The target is a putative pterin-4-alpha-carbinolamine dehydratase from Dinoroseobacter shibae: MAQKLDDSTRDEHLAPLMRAGWEMVEGRDAIKKTFVFGDFTEAFAFMTGTALWAEKWDHHPEWSNVYKTVEVTLTTHDVGGLSELDIKLASKMDNLA

The starting binder is an antibody Fv: VH: QITLKESGPTLVKPTQTLTLTCTFSGFSLSSSVASASWIRQPPGKALEWLALINGKDEKFNNPSLKSRLTVTKDTSKNQVVLTMTNMDPVDTATYYCAREKVFSGFDYWGQGTLVTVSS VL: DIQMTQSPSSLSTSVGDRVTITCRASQGIFSNLAWYQQKPGKAPKLLIYEASTLASGVASRFSGSGSGTDFTFTISSLQPEDVATYFCQQLAGESWTFGQGTKLEIK

In silico complex, binder last:
Amino acid sequence: MAQKLDDSTRDEHLAPLMRAGWEMVEGRDAIKKTFVFGDFTEAFAFMTGTALWAEKWDHHPEWSNVYKTVEVTLTTHDVGGLSELDIKLASKMDNLA
Amino acid sequence: QITLKESGPTLVKPTQTLTLTCTFSGFSLSSSVASASWIRQPPGKALEWLALINGKDEKFNNPSLKSRLTVTKDTSKNQVVLTMTNMDPVDTATYYCAREKVFSGFDYWGQGTLVTVSS
Amino acid sequence: DIQMTQSPSSLSTSVGDRVTITCRASQGIFSNLAWYQQKPGKAPKLLIYEASTLASGVASRFSGSGSGTDFTFTISSLQPEDVATYFCQQLAGESWTFGQGTKLEIK
């Protein structure tokens, strides 16, 4: 169902995310971003809100939380790289943060 | 209440460098999720995005103008500064600063400042 | 660069009428589209983001729909204070571009 980002439009789809502070993971076709909140409750609320959309779209982040920090990596294992689902979820995460 | 205010010259001669300052109140530019942009509108024409500086101090310029534009941030003064070199009469426009969260659009705008470029 | 084609360029209609404005993107932008209202001499005001999400404090008569390349903005019942120019903006590309605008007037 998900398809790998088309090489011809890939950079245009990723540019807004790079502007928002996402970056490419070295050695993987994946993007990552670290989110820092004011306290644990804010970090957990962000993760909870994200989880609702991740479940709705059946597309889940690789992420970890320590206190007020949430580290996020997005990629689509089924296609061995980034897909439109990664772009869509990254956009939602920025809007929820 | 979040407010933005542009300041700087309203008249610039061709070839001169324009420097505009945007001062934020009610919102901290040290936020990791906030971005600040400069946008201009020539009289009677469409808006044109110029430059952005994000919460990580990364800078992005409109490719058609990127060699002329510099955007910087001073978090201690809560200010964003645009510098645009080699001004020309075609650069006459109202210059706005705006805040956005990515994909949420520009939710707060300054009132804008008209910059006229003429001899 | 993603170009936005907005139509119509101007529109004159009556108070109470339904108003529809469209934007088309030159390539897919998902739902990364915003709509703004701009009155003469004023900065734009954000009305809608993510194609259909109403910005805080915006009247419910405003709505947006669409995804991909074709987007529609609607005022369900035009009010006198809605006289303005309306712009779409894509937020997906390498440079964020705006439509040319639709000037809305009351006849």
């Amino acid at each position: 169902m998900a398809q790998k980002l088309d090489d011809s439009t890939r950079d245009e789809h990723l540019a807004p995310l790079m502007r928002a502070g996402w970056e490419m993971v070295e050695g993987r076709d994946a993007i990552k971003k670290t989110f820092v909140f004011g306290d644990f409750t804010e970090a957990f609320a962000f993760m909870t809100g994200t989880a609702l959309w991740a479940e709705k779209w059946d597309h889940h982040p690789e992420w970890s939380n320590v206190y007020k920090t949430v580290e996020v990596t997005l990629t689509t294992h089924d296609v061995g790289g980034l897909s439109e689902l990664d772009i869509k979820l990254a956009s939602k995460m920025d809007n929820l943060a | 209440q979040i407010t933005l205010k542009e300041s700087g010259p309203t008249l610039v001669k061709p070839t001169q460098t324009l420097t505009l300052t945007c001062t934020f109140s009610g919102f901290s530019l040290s936020s990791s999720v906030a971005s600040a942009s400069w946008i201009r509108q020539p009289p009677g024409k469409a808006l044109e995005w110029l430059a952005l500086i994000n919460g990580k101090d990364e800078k992005f310029n409109n490719p058609s103008l990127k060699s002329r534009l510099t955007v910087t941030k001073d978090t201690s003064k809560n200010q964003v500064v645009l510098t645009m070199t080699n001004m020309d009469p075609v650069d006459t426009a109202t210059y706005y600063c705006a805040r956005e969260k990515v994909f949420s659009g520009f939710d707060y705008w300054g009132q804008g400042t008209l910059v006229t470029v003429s001899s | 660069d993603i170009q936005m084609t907005q139509s119509p360029s101007s529109l004159s209609t009556s108070v109470g009428d339904r108003v529809t404005i469209t934007c088309r993107a030159s390539q897919g932008i998902f739902s990364n589209l915003a709509w703004y209202q701009q009155k003469p001499g004023k900065a734009p005001k954000l009305l809608i983001y993510e194609a259909s999400t109403l910005a805080s404090g915006v009247a419910s008569r405003f709505s947006g729909s669409g995804s991909g390349t074709d987007f529609t903005f609607t005022i369900s019942s035009l009010q006198p204070e809605d006289v303005a120019t309306y712009f779409c903006q894509q937020l997906a590309g390498e440079s964020w571009t705006f439509g040319q605008g639709t000037k809305l007037e009351i006849k």

The site centers on the target helix bearing Pro16, Arg19 and Ala20, the loop after it, and a second helix bearing Ser91, Asp94 and Asn95, with a strand nearby. Numbering is sequential along each chain rather than by an antibody scheme. All structures and binding outcomes here are computer predictions, not measurements. Each step mutates the parent sequence, meaning the best design so far, and only improvements are carried forward.

Is it correct that heavy-chain F60M with light-chain A92W outperforms the parent sequence? No; it is predicted to bind far worse. Heavy-chain Phe60 rests against target Met18 and Arg19, while light-chain Ala92 grazes target Glu12, His13 and Pro16. The variant cannot be placed reliably, so lost aromatic packing and crowding by tryptophan are both only possibilities.

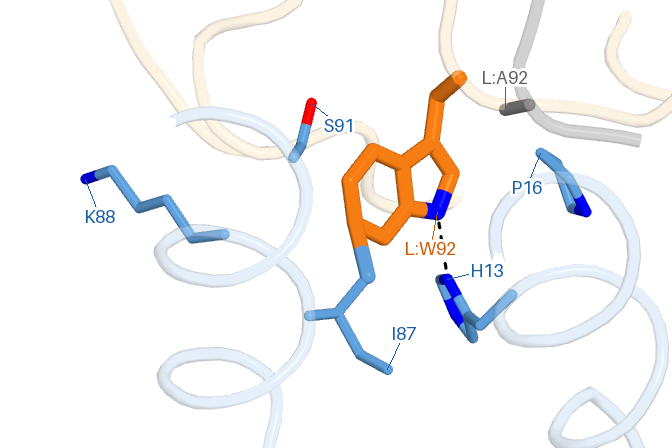
Light-chain A92W near target His13, Pro16 and Ile87, with the old side chain gray, the new one orange and target residues blue. In every panel, a dashed line is a polar contact in that particular model; the text counts only contacts that most of the models share.

Does heavy-chain L52F strengthen, weaken or preserve binding? It weakens it greatly, by this prediction. Heavy-chain Leu52, in CDR-H2, just brushes target Arg19, and with phenylalanine no dependable binding position emerges. There may be too little room for a ring.

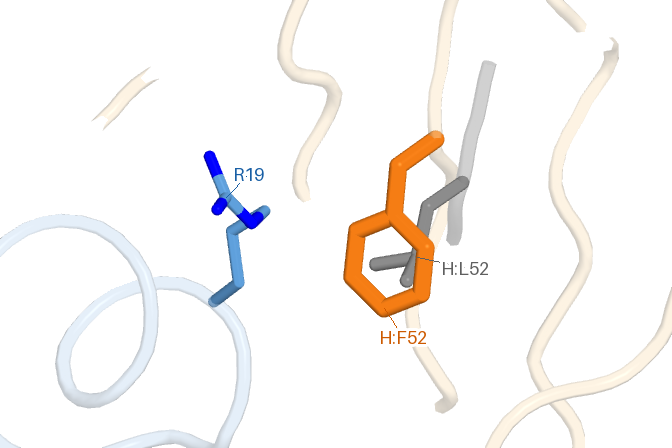
Heavy-chain L52F beside target Arg19.

True or false: heavy-chain F103R with light-chain G93H boosts affinity. False; predicted affinity goes down. Heavy-chain Phe103 lies against target Pro16, Leu17 and Ser91, and the light-chain Gly93 backbone hydrogen-bonds to target Arg19. The new contacts are uncertain, but a charge on a largely nonpolar patch or bulk in place of glycine could each be costly.

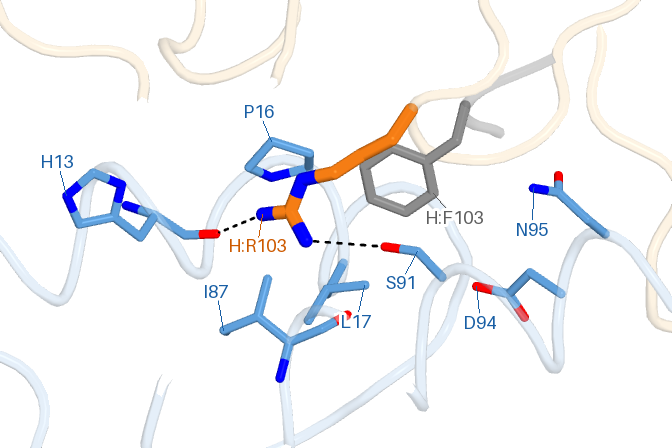
Heavy-chain F103R among target Pro16, Leu17 and Ser91.

Suppose heavy-chain F60Q and light-chain F30N are present. Does this become a poorer binder? Yes, a much poorer one is expected. Polar amides replace two rings, the first on target Met18 and Arg19, the second on target His13 and Glu84. Lost packing is plausible, though the variant has no trustworthy pose to show it.

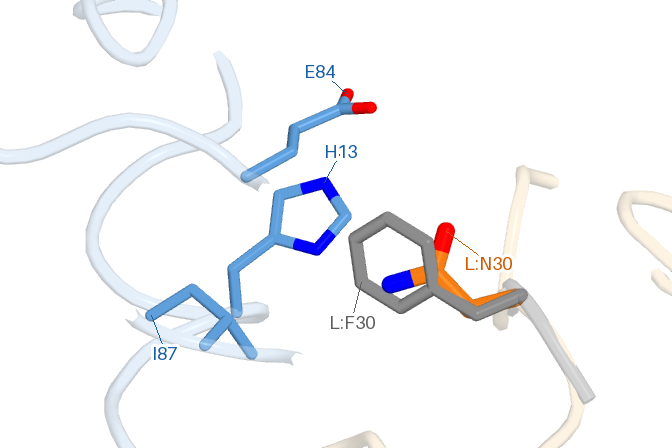
Light-chain F30N, laid onto the parent's pose, near target His13 and Glu84.

Would heavy-chain K101R bind more weakly than the parent sequence, or more strongly? Probably neither; the predictions are roughly equal. Heavy-chain Lys101 hardly reaches target Asp94 and Asn95. Arginine leans on that asparagine and hydrogen-bonds to its backbone, yet the added contact brings no clear benefit.

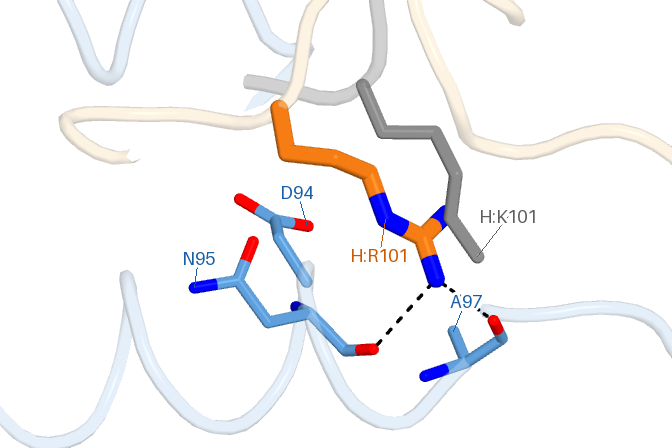
Heavy-chain K101R beside target Asp94, Asn95 and Ala97.

What happens with heavy-chain N54D and light-chain N32T? Predicted binding gets much weaker. Heavy-chain Asn54 hydrogen-bonds to the backbone of target Arg19, whereas light-chain Asn32 has no consistent partner. The variant has no reliable pose, and this step alone cannot separate the mutations.

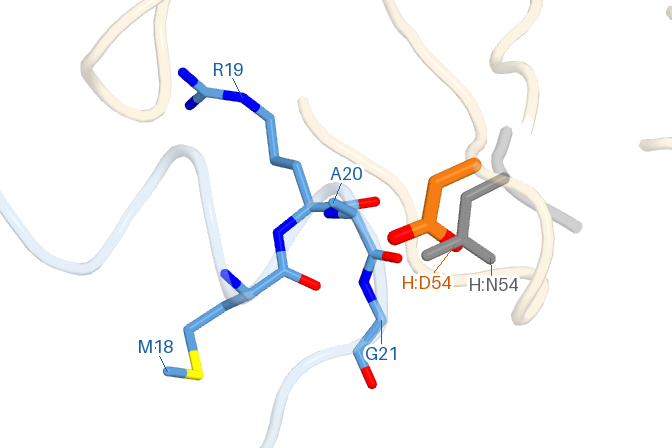
Heavy-chain N54D, superimposed on the parent's pose, near target Met18 through Gly21.

Is it correct that heavy-chain N54D alone outperforms the parent sequence? No; its modelled binding is far worse, again with no settled pose. Asparagine can donate a hydrogen bond to the backbone carbonyl of target Arg19. Aspartate cannot, and brings a negative charge toward that oxygen, which probably explains why this mutation suffices for the loss.

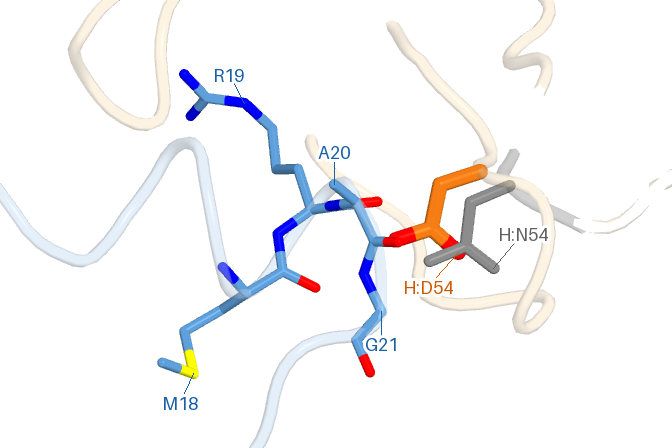
Heavy-chain N54D, laid onto the parent's pose, beside target Arg19 and Ala20.

What is the best estimate for heavy-chain N54Y with heavy-chain F103Y: binding strengthened, weakened or preserved? Sharply weakened, as computed. One tyrosine replaces the compact amide at the target Arg19 backbone, and the other adds a hydroxyl to the ring on target Pro16 and Leu17. Either could fit badly, but their contacts remain unresolved.

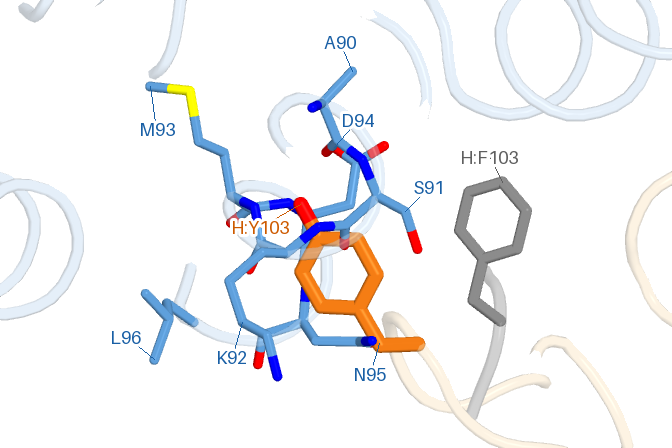
Heavy-chain F103Y, overlaid on the parent's pose, near target Ser91, Asp94 and Asn95.

True or false: heavy-chain F103L raises affinity. False; predicted affinity stays about level. Leucine keeps the packing on target Pro16 and Ser91 but not Leu17. Elsewhere, heavy-chain Val33 meets target Phe35 and heavy-chain Lys101 bonds to the target Asn95 backbone, while heavy-chain Phe60 leaves target Met18. An aromatic ring seems dispensable here, but without a gain the parent sequence stays.

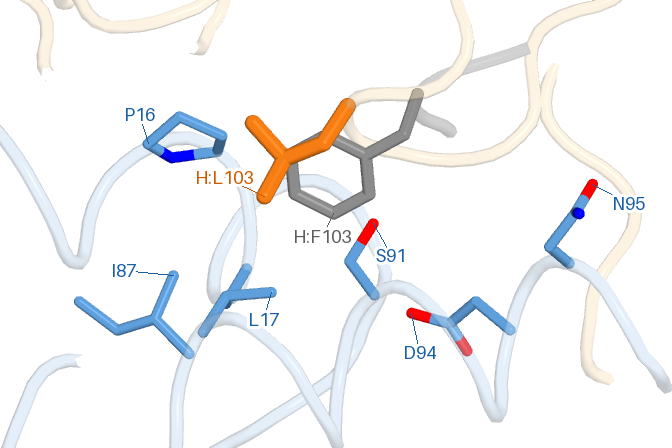
Heavy-chain F103L among target Pro16, Leu17 and Ser91.

Suppose the binder carries heavy-chain S35I and light-chain W96L. Is it poorer? No, it is predicted to be far better, and both mutations are kept. Heavy-chain Ser35 has no lasting contact, whereas isoleucine reaches target Ala20. Light-chain Leu96 lies against target Arg19, as tryptophan does in the parent. Heavy-chain Ser32 now engages target Lys33 and Phe35 in the strand, and heavy-chain Val33 meets target Asp94, although contacts with target Met18 and Glu84 and a hydrogen bond to Arg19 disappear. Together the mutations may let the antibody seat more snugly.

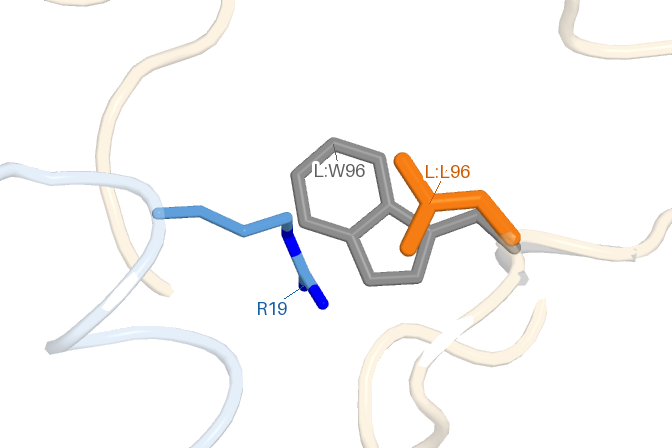
Light-chain W96L beside target Arg19, with the old binder laid onto the new pose.

Would heavy-chain V102T with light-chain F30S bind more weakly or more strongly? More strongly, the prediction says, and this becomes the parent sequence. Heavy-chain Val102 touches target Pro16, Leu17, Ala20 and Asp94; threonine keeps the last two and hydrogen-bonds to the aspartate. Light-chain Ser30 trades ring packing on target Glu12 and His13 for hydrogen bonds to Glu12, whose backbone also bonds to light-chain Asn32. Light-chain Gln27 and Gly93 lose hydrogen bonds. Both mutations pair a hydroxyl with an acidic residue, but neither can be credited separately.

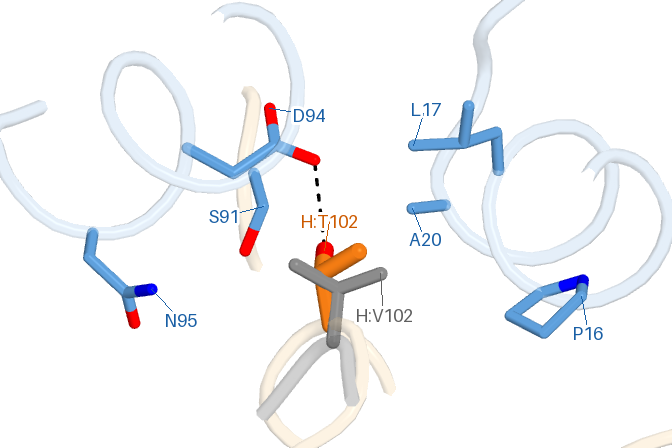
Heavy-chain V102T among target Pro16, Leu17, Ala20 and Asp94.

What happens if we go with heavy-chain N54F and heavy-chain F103M? Modelled binding falls steeply. Phenylalanine cannot supply the side-chain hydrogen bond to target Arg19, and flexible methionine replaces a ring nestled against target Pro16, Leu17, Ile87 and Ser91. The N54D result casts suspicion on the first mutation, but the variant cannot be positioned with confidence.

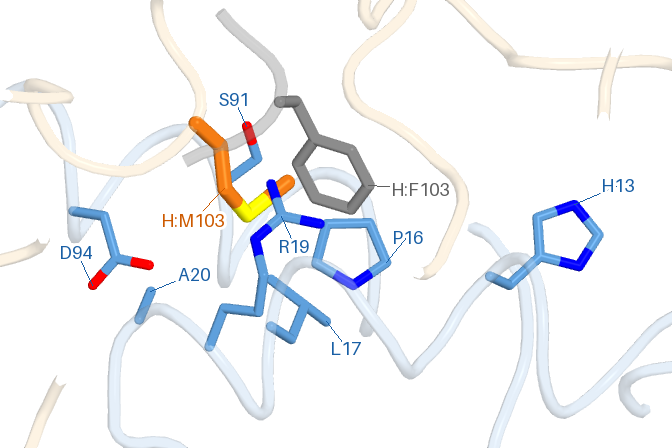
Heavy-chain F103M near target Pro16, Leu17 and Ser91.

Is it correct that heavy-chain S32H with heavy-chain F60Q outperforms the parent sequence? No; it is predicted to underperform. Histidine retains serine's contacts with target Phe35 and Val36 but loses the backbone hydrogen bond to target Lys33. Glutamine only skims target Arg19, where phenylalanine packs. Either loss could matter, as could light-chain contacts shifting from target Glu12 toward His13 and Pro16.

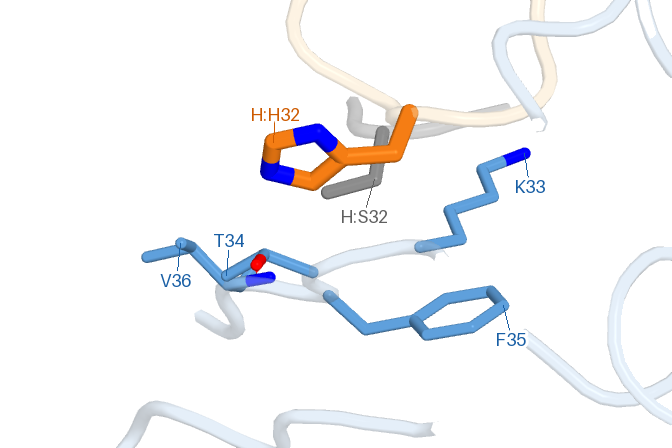
Heavy-chain S32H along target Lys33 through Val36.

Is heavy-chain S104I expected to strengthen, weaken or preserve binding? It strengthens it, by this estimate, and is carried forward. Serine and isoleucine both merely graze target Asn95, so direct contacts do not explain the gain. Heavy-chain Val33 picks up target Phe35 and light-chain Gly93 regains its backbone bond to target Arg19, suggesting an indirect effect.

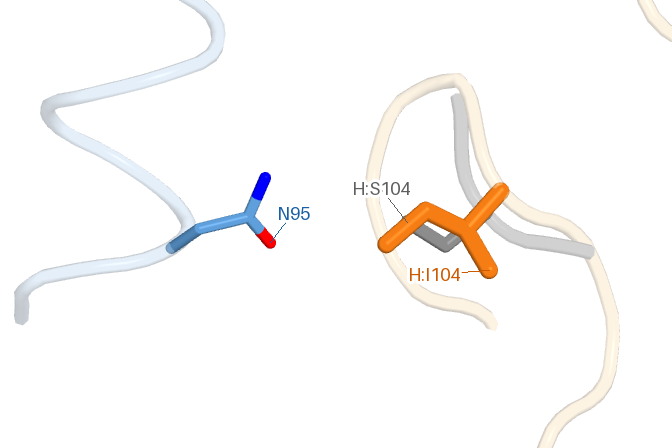
Heavy-chain S104I beside target Asn95.

True or false: heavy-chain L52I with light-chain L96F boosts affinity. False; computed affinity drops a long way. Both leucines press on target Arg19. Phenylalanine maintains that contact, but isoleucine scarcely does. Heavy-chain Glu100 also loses its salt bridge to the arginine, and heavy-chain Ser32 its bond to target Lys33. The fit around the arginine appears sensitive to shape.

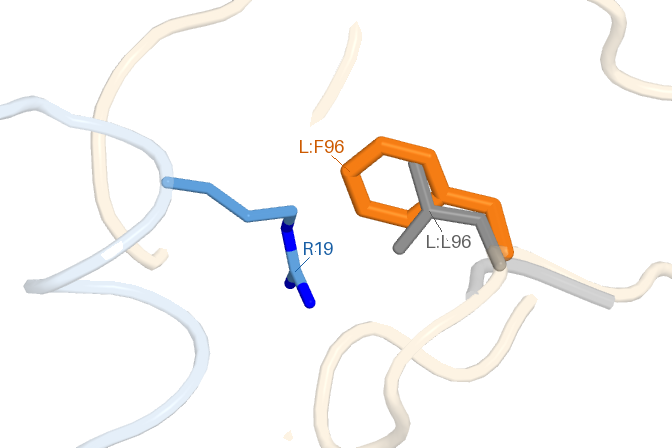
Light-chain L96F beside target Arg19.

Suppose heavy-chain S32K and heavy-chain F60T are introduced. Is the binder poorer? Yes, far poorer in the prediction. Lysine lies against target Phe35 and Val36 without serine's hydrogen bonds to the strand, and threonine gives up phenylalanine's hold on target Arg19. Both losses may contribute.

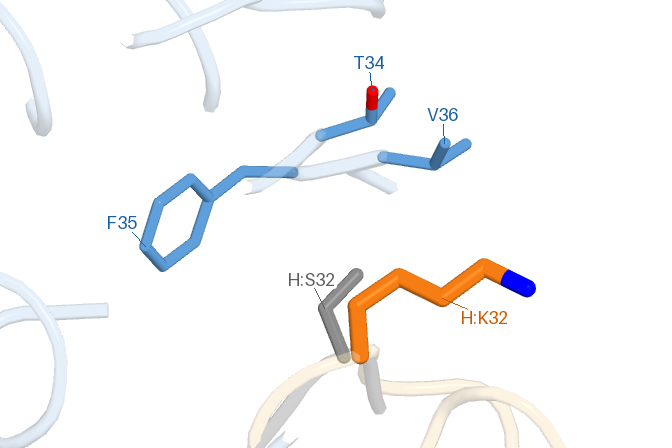
Heavy-chain S32K along target Thr34, Phe35 and Val36.

Would heavy-chain K101R bind more weakly or more strongly than the current parent sequence? Probably neither; modelled binding is roughly equal. Arginine turns lysine's glancing contacts into hydrogen bonds with target Asn95 and the Asp94 backbone. The cost of restraining and desolvating a long side chain may offset them, and lysine stays.

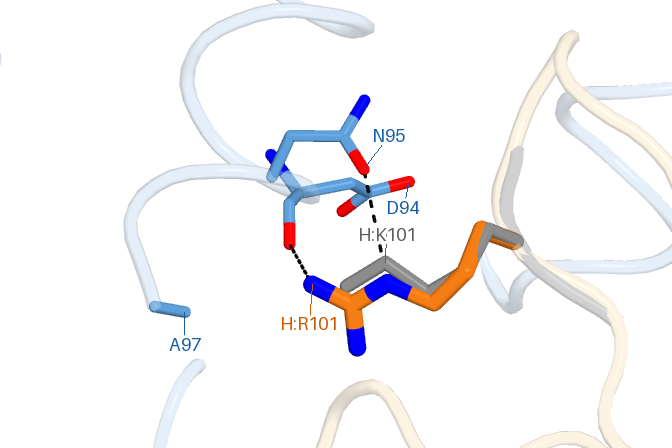
Heavy-chain K101R near target Asp94 and Asn95.

What happens with heavy-chain F103W and light-chain I29R? Predicted binding gets weaker. Tryptophan exchanges target Leu17 for His13 while keeping Pro16, Ile87 and Ser91. Light-chain Ile29 only brushes target Glu12; arginine bonds to it through its own backbone and reaches target Thr9. However, light-chain Ser30 and Asn32 lose bonds to that glutamate, so the new contacts may displace more useful ones.

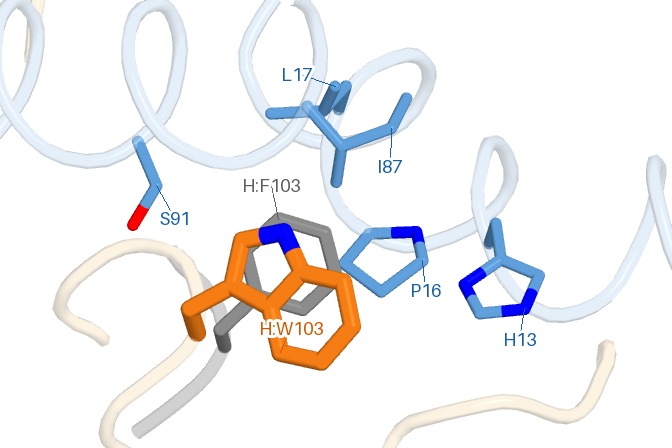
Heavy-chain F103W among target His13, Pro16, Leu17, Ile87 and Ser91.

The best design overall carries heavy-chain S35I, V102T and S104I with light-chain F30S and W96L. Its interface is modelled with confidence, and it is predicted to bind far better than the start.

Its sequence is: VH: QITLKESGPTLVKPTQTLTLTCTFSGFSLSSSVAIASWIRQPPGKALEWLALINGKDEKFNNPSLKSRLTVTKDTSKNQVVLTMTNMDPVDTATYYCAREKTFIGFDYWGQGTLVTVSS VL: DIQMTQSPSSLSTSVGDRVTITCRASQGISSNLAWYQQKPGKAPKLLIYEASTLASGVASRFSGSGSGTDFTFTISSLQPEDVATYFCQQLAGESLTFGQGTKLEIK

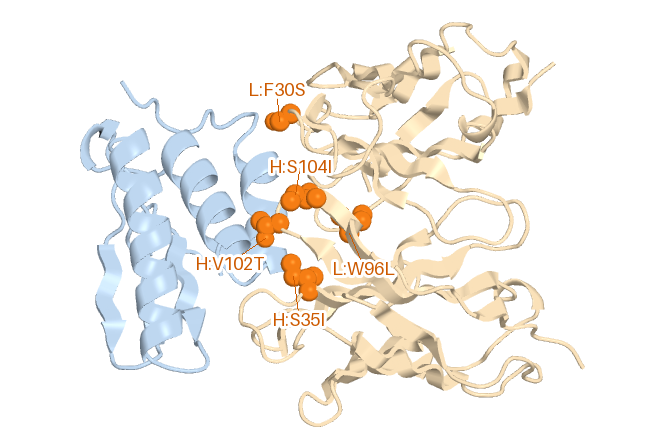
The final complex, with the target pale blue, the binder pale orange and side chains that differ from the start as orange spheres.

The predictions favor a binder that surrounds target Arg19. Heavy-chain Leu52 and Phe60 and light-chain Leu96 provide nonpolar packing, heavy-chain Glu100 a countercharge, and heavy-chain Asn54 and the light-chain Leu91 and Gly93 backbones hydrogen bonds. Across the helices, they favor a hydrophobic residue at heavy-chain 103, where phenylalanine and leucine perform alike in the starting design. Isoleucine is favored at heavy-chain 104 and, together with light-chain Leu96, at heavy-chain 35. Small hydroxyl side chains seem to suit the polar edges, though the evidence comes from paired mutations: heavy-chain Thr102 at target Asp94, light-chain Ser30 at target Glu12, and heavy-chain Ser32 along the strand.

The clearest things to avoid are aspartate at heavy-chain 54 and phenylalanine at heavy-chain 52. Pairs that replace heavy-chain Phe60 or Ser32 also fare worse, and extra hydrogen bonds from arginine at heavy-chain 101 bring no predicted gain.